Swapping residues in a nanobody against a peptide deformylase-like protein

The target, a peptide deformylase-like protein from Bradyrhizobium diazoefficiens: MVGACMTIRPLVRYPDRRLAIPARPVTAFDDELRELAADLLDTMRAAPGIGITAPHIGVPLRVVVLELDAKDGARTYVNPEITWASPEMIMHREGSVSMPGVNDEVQRHARVRISYWDLDGTMQTEDSEALRAVCHQHEIDQLDGMFWIQRLSRLKRERLVKKFEKMSRG

The starting nanobody: EVQLVESGGGVVQPGGSLRLSCAASGFTYDFAIMAWYRQAAGIERELIASITFGGRTYYVDSVKGRFTISRDNSENTMYLQMNSLRAEDTGLYYCARYEGYWQGEVYWGQGTLVTVSS

Here is the predicted structure of the unmutated complex.
């Protein structure tokens, strides 16, 4: 009954210091990695969300899971890197599972090319645009220890943090 | 401003069916995840099903196989088809809309009451 057991991991909450620590590369493509990816998927779906990183559940490894739609299904990105980014920029409304209840518009590259390893340890590339491109940039920032509010202007960040603090106290 | 209006609740006998609707308006984020939450008397709201803009669904175990979530992005409406209803399904059903990538600001409807009783 492999695959029937759902595991929901506790989410790391802002301002936990772990959100600011760069994740380490995965070096072993084994059953533990597969289990981590499955736990990330289960946790993301229950949140609910369309993207998650291992740091979001307190595991400091460079693993991202995205699942934007039913057609393409879930995909796991091990050690992902942006290898090209378009000069065109877009604004996208973002938040984080680690900072529930607030969002703001973040500037991102409109298109990106990603290199990554799949769960079998095979090198892959992916060209992404629109929402998927935003997801990649958001999640790779998190792997680098850059929490999404760091992409906001100082004024917007200060306002948003105050709003979050009020909601957390209430 | 984001407004969510639920409809379709009512009284039904065990084993019956209901179809809930949630019409969304006033939003500025097109890629929102939408979800149904259920609140029984004296208990916190619990997520029961969600659906992404791209149609990926999620269900908690207690409703899997009996409930079907769907959305019509052209009508900005989400649905919950509830079959084989049980007494424990009784509660207020809330529509939720996540206005941003990754659980940003969440907006709620007023709720629609579902009562399953013989």
């Amino acid at each position: 009954m492999v695959g029937a057991c759902m595991t929901i991991r506790p989410l790391v909450r802002y301002p936990d210091r772990r959100l600011a620590i760069p994740a380490r590369p995965v070096t072993a493509f084994d059953d533990e990695l597969r289990e981590l990816a499955a736990d990330l998927l289960d946790t993301m779906r229950a949140a609910p969300g369309i993207g998650i990183t291992a740091p979001h559940i307190g595991v400091p490894l460079r693993v991202v899971v995205l699942e934007l739609d039913a057609k393409d299904g879930a995909r796991t990105y091990v050690n992902p890197e942006i290898t090209w980014a378009s000069p065109e920029m877009i604004m996208h409304r973002e938040g984080s599972v680690s900072m529930p209840g607030v969002n703001d518009e973040v500037q991102r590259h409109a298109r990106v090319r990603i290199s990554y390893w799949d769960l079998d340890g095979t090198m892959q590339t992916e060209d992404s645009e629109a929402l998927r491109a935003v997801c990649h940039q958001h999640e790779i920032d998190q792997l680098d220890g850059m929490f999404w509010i760091q992409r906001l202007s100082r004024l917007k960040r200060e306002r948003l943090v105050k709003k979050f603090e009020k909601m957390s106290r209430g | 401003e984001v407004q969510l209006v639920e409809s379709g609740g009512g009284v039904v006998q065990p084993g019956g069916s209901l179809r809930l609707s949630c019409a969304a308006s006033g939003f500025t984020y097109d890629f929102a995840i939408m979800a149904w939450y259920r609140q029984a008397a004296g208990i916190e709201r619990e997520l029961i099903a969600s659906i992404t803009f791209g149609g990926r669904t999620y269900y908690v175990d207690s409703v899997k196989g009996r409930f079907t979530i769907s959305r019509d992005n052209s009508e900005n409406t989400m649905y919950l088809q509830m079959n084989s209803l049980r007494a424990e399904d009784t509660g207020l059903y809330y529509c939720a809309r996540y206005e941003g990538y990754w659980q940003g600001e969440v907006y709620w409807g007023q709720g629609t009451l579902v009562t399953v009783s013989s």

The nanobody's CDR3 loop reaches between target segments 48–51 and 93–97 to the helix bearing target C135, H138 and E139. CDR1 meets target H92 and R93, while CDR2 lies along target residues 67–70. Numbering is sequential along each chain, and residues not marked as the target's are the nanobody's. All structures and binding outcomes here are computational estimates, not measurements. Each trial modifies the parent sequence, meaning the best design so far.

1. G54 in CDR2 makes a backbone hydrogen bond with target A70. What does G54R do? Result: A large predicted loss. No reliable binding pose emerges; the loop may need glycine's flexibility or small size.

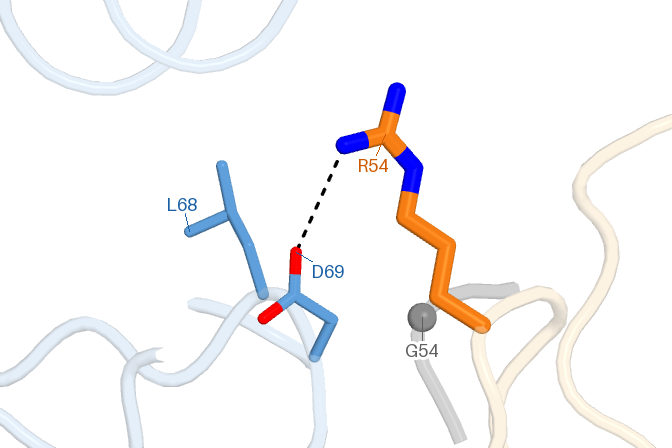
G54R beside target L68 and D69, with the old side chain gray, the new one orange and target residues blue. In every panel, a dashed line is a polar contact in that particular model; only those that persist from model to model count as bonds in the text.

2. Y29 in CDR1 hydrogen-bonds to target H92 and rests against target R93, while G104 in CDR3 grazes target G95 and residues 101–103. How does Y29R+G104M fare? Result: Predicted affinity is far lower, and the complex cannot be modelled with confidence. Repulsion from target R93 or crowding by methionine could be responsible.

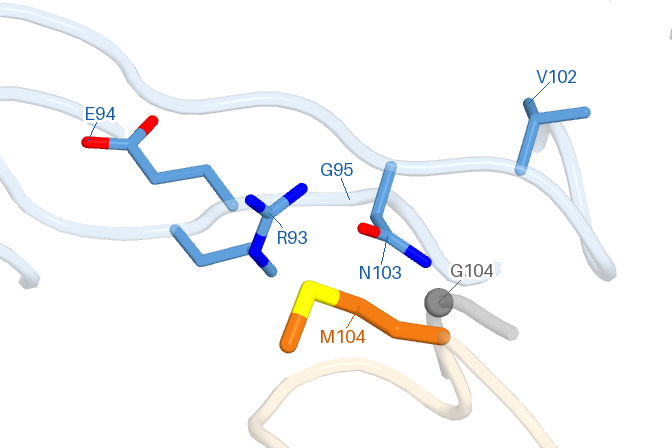
G104M with target R93, E94, G95, V102 and N103.

3. E99 in CDR3 forms a salt bridge with target R93, and its backbone bonds to target N103. What happens with the neutral swap E99N? Result: It is far inferior by the score. The pose is uncertain, but losing the charge pair is a likely cause.

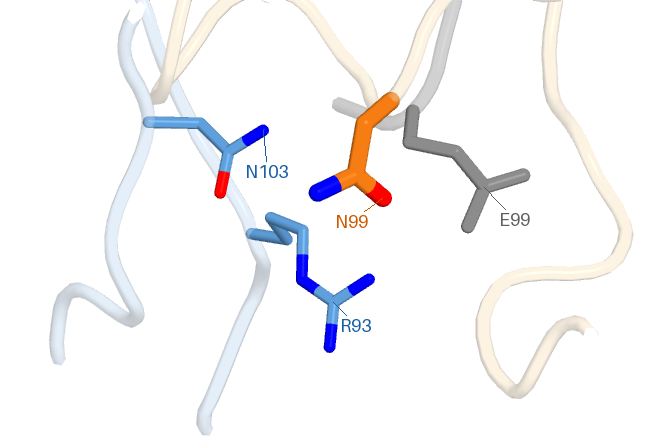
E99N laid onto the parent's pose, near target R93 and N103.

4. T28 in CDR1 hydrogen-bonds to target R93. How does the larger, aromatic T28W compare? Result: It is computed to be strongly unfavorable, with no dependable pose. Tryptophan lacks threonine's hydroxyl and may be too bulky here.

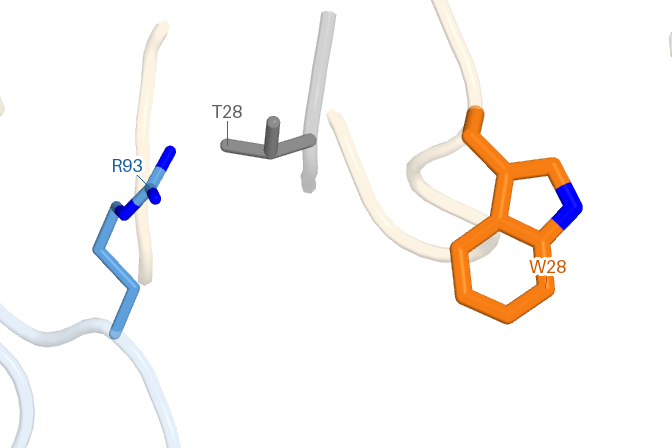
T28W laid onto the parent's pose, near target R93.

5. G54 bonds to the backbone of target A70, and Y98 in CDR3 leans on target P48. What comes of G54S+Y98F? Result: A large predicted loss, leaving the nanobody's placement unresolved. Trial 1 casts suspicion on replacing glycine, though the missing tyrosine hydroxyl could also matter.

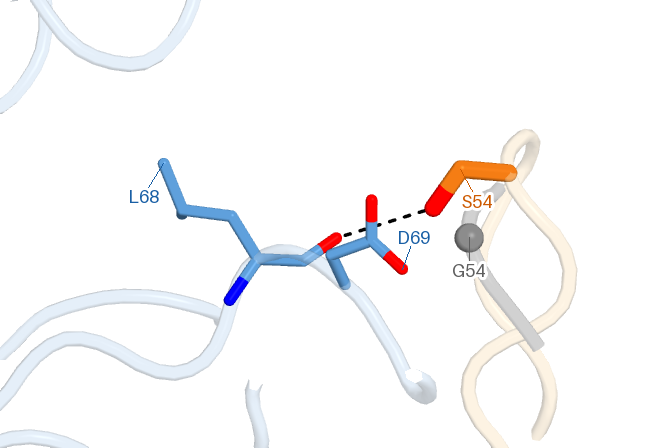
G54S with target L68 and D69.

6. W102 in CDR3 nestles among target M44, G49, G51, I52, S96 and V97, hydrogen-bonding to target G51, S96 and E139. E99 pairs with target R93. What does E99L+W102F do? Result: Predicted affinity is much lower, and no convincing pose forms. Removing E99's charge may be explanation enough, so phenylalanine's own effect is unknown.

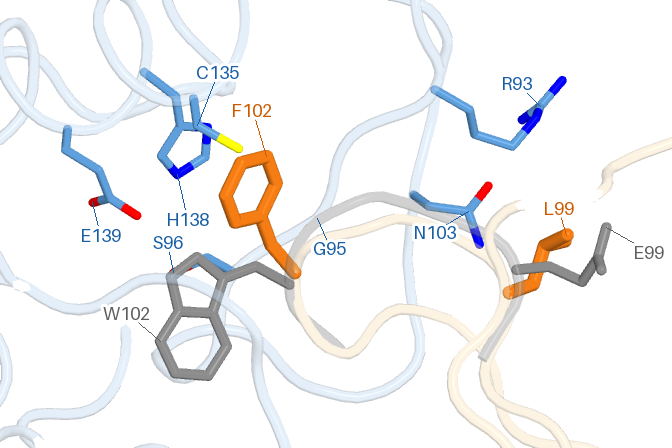
E99L+W102F with target residues including R93, S96, H138 and E139.

7. W102 occupies that pocket, while G104 only brushes the target around its G101. How does W102I+G104Y fare? Result: The pair is far inferior by the score and gives no trustworthy contacts. Tyrosine may not fit at 104, or isoleucine may suit the pocket poorly.

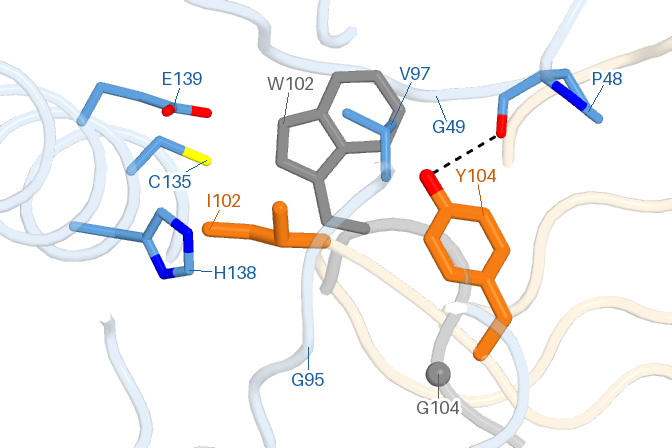
W102I+G104Y with target residues including P48, G95, V97 and H138.

8. G55 in CDR2 makes only glancing contact with target A70. What follows from G55I? Result: A predicted loss. I55 packs against target A70, and F53 and W102 gain contacts, but T28 loses its bond to target R93 and Y29 lets go of target H92. The added packing seems to come at CDR1's expense.

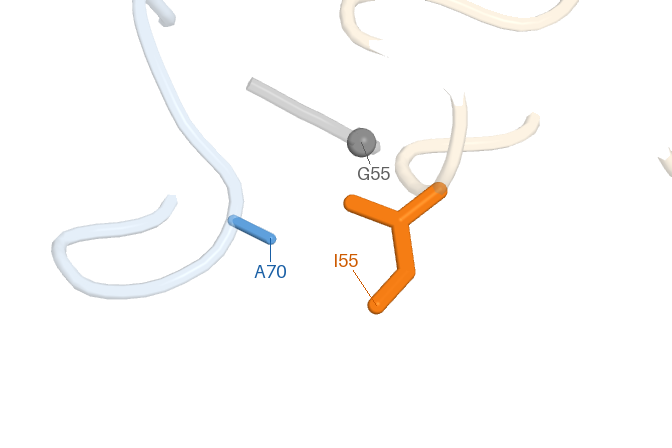
G55I with target A70.

9. E99 holds target R93, and G104 sits lightly against target residues 101–103. What if both become hydrophobic, in E99L+G104I? Result: This is computed to be highly unfavorable, with no reliable pose. A missing salt bridge and added bulk at 104 are both plausible causes.

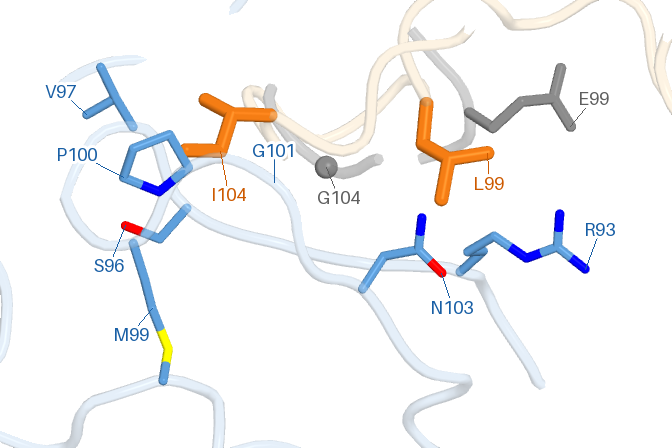
E99L+G104I laid onto the parent's pose, with target residues including R93, V97, G101 and N103.

10. W102 spans the pocket from target M44 to target V97 and bonds to target E139. How does W102L alone compare? Result: A predicted gain, and this becomes the parent sequence. L102 packs against target G51, S96 and H138, keeping the backbone bond to target S96 but giving up those to target G51 and E139. Q103 shifts its packing from target A47 to target S96. A smaller aliphatic side chain may fit comfortably enough to outweigh the lost bonds.

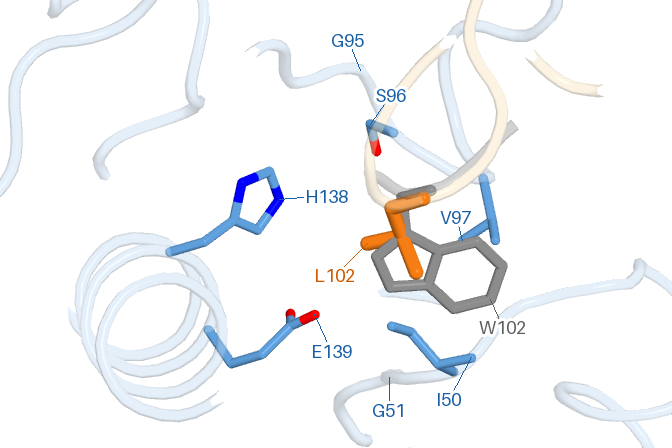
W102L with target residues including I50, G51, S96, H138 and E139.

11. G54 still bonds to the backbone of target A70. What does G54V do in this parent? Result: Predicted affinity is lower. V54 touches target L68, D69 and A70, but its backbone bond disappears, as do those from T52 to target L68 and from R56 to target G49. As with arginine and serine, a side chain here probably disturbs the loop's shape.

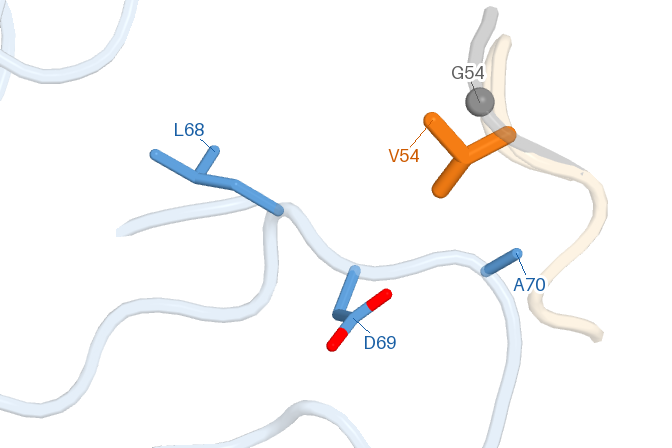
G54V with target L68, D69 and A70.

12. R56 in CDR2 forms a salt bridge with target E67, close to the like-charged target R45. Y101 in CDR3 contacts target I50, E94, C135 and H138 and hydrogen-bonds to target E139. What comes of R56N+Y101F? Result: A large predicted loss. N56 hydrogen-bonds to target E67 and A70, while F101 adds packing with target L131 and V134 but loses the bond to target E139. Y29, T52 and Q103 also lose hydrogen bonds. The vanished salt bridge may be costly, although neither swap is tested alone.

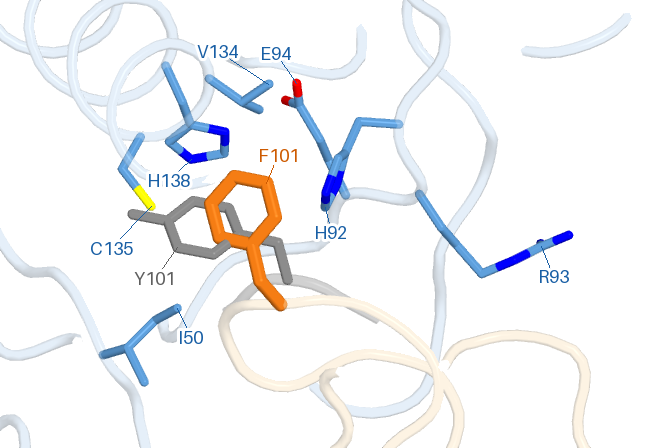
Y101F with target residues including I50, E94, V134, C135 and H138.

13. I33 in CDR1 lies against target P48, G49 and I50, and Y101 reaches past target C135 to target E139. How does I33L+Y101L fare? Result: It is far superior by the score, and both swaps join W102L in the parent sequence. L33 retains target P48 and G49. L101 keeps its backbone bonds to target R93 and G95 and packs with target I50, H92, L131, V134 and C135, while CDR2 gains some contacts and loses others. Leucine may match this largely hydrophobic patch better than tyrosine, but the credit belongs to the pair.

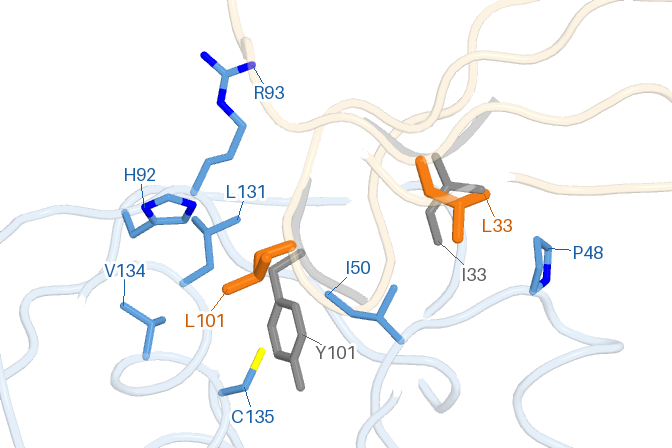
I33L+Y101L with target residues including P48, I50, H92, L131, V134 and C135.

14. In CDR3, G100 skims target R93 and N103, while Q103 bonds to the backbone of target P48 and contacts target S96, V97 and P100. What does G100N+Q103M do? Result: Predicted affinity is far lower, and the pose is uncertain. Methionine cannot reproduce glutamine's hydrogen bonding, and asparagine may crowd the loop.

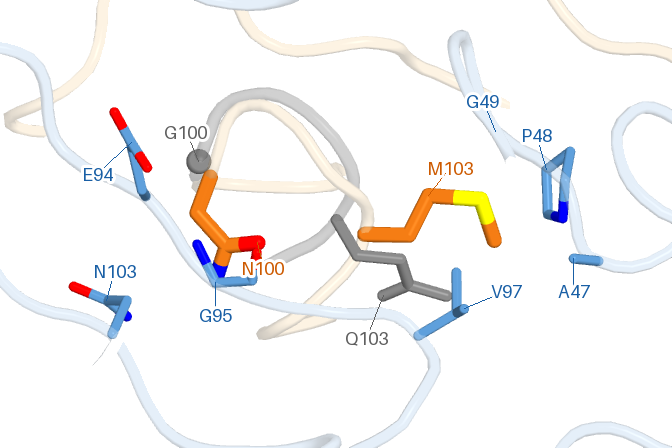
G100N+Q103M with target residues including P48, E94, G95, V97 and N103.

15. E99 remains paired with target R93. What happens when E99R reverses its charge? Result: The swap is computed to be strongly unfavorable, with no credible pose. Like asparagine and leucine, arginine cannot supply the negative charge, and it probably adds repulsion.

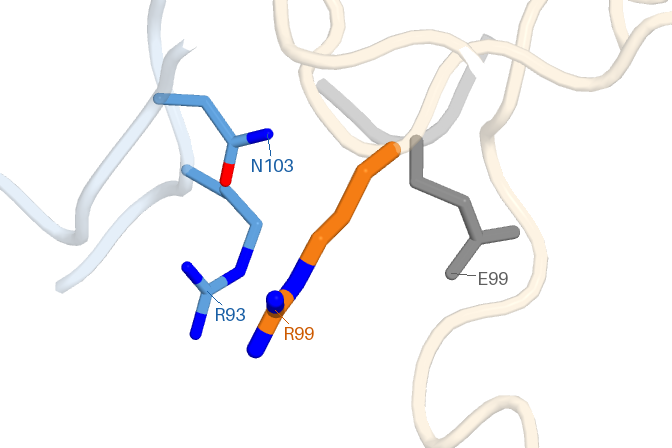
E99R with target R93 and N103.

The best design comes from trial 13 and carries I33L+Y101L+W102L. Its interface is confidently modelled, and its predicted affinity is far higher than the starting nanobody's.

Its sequence: EVQLVESGGGVVQPGGSLRLSCAASGFTYDFALMAWYRQAAGIERELIASITFGGRTYYVDSVKGRFTISRDNSENTMYLQMNSLRAEDTGLYYCARYEGLLQGEVYWGQGTLVTVSS

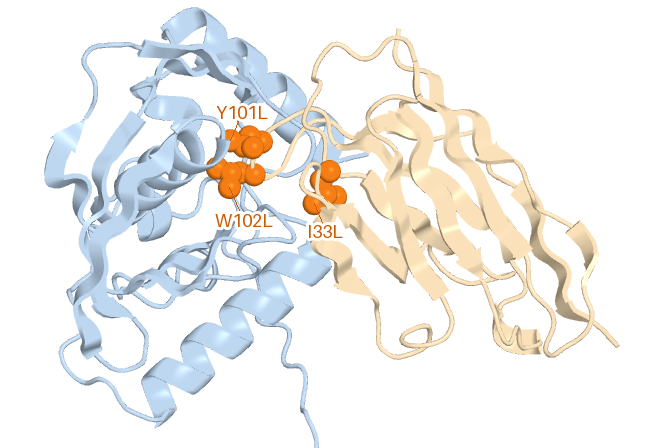
The final complex, with the target pale blue, the nanobody pale orange and the side chains changed by I33L+Y101L+W102L as orange spheres.

The predictions favor medium-sized hydrophobic side chains at the tip of CDR3: leucine at 102 against target I50, G51, C135 and H138, and leucine at 101 against target L131 and V134, tested together with leucine at 33 beside target P48. Around this core they favor a negative charge at 99 and a small hydrogen-bonding residue at 28, both facing target R93. Keeping Y29, R56 and Q103 also looks preferable, though that evidence comes only from paired swaps.

The predictions argue against neutralizing or reversing E99, placing a bulky ring at 28, or replacing G54 and G55, even where a side chain adds packing. Less certainly, they also favor leaving glycine at 100 and 104.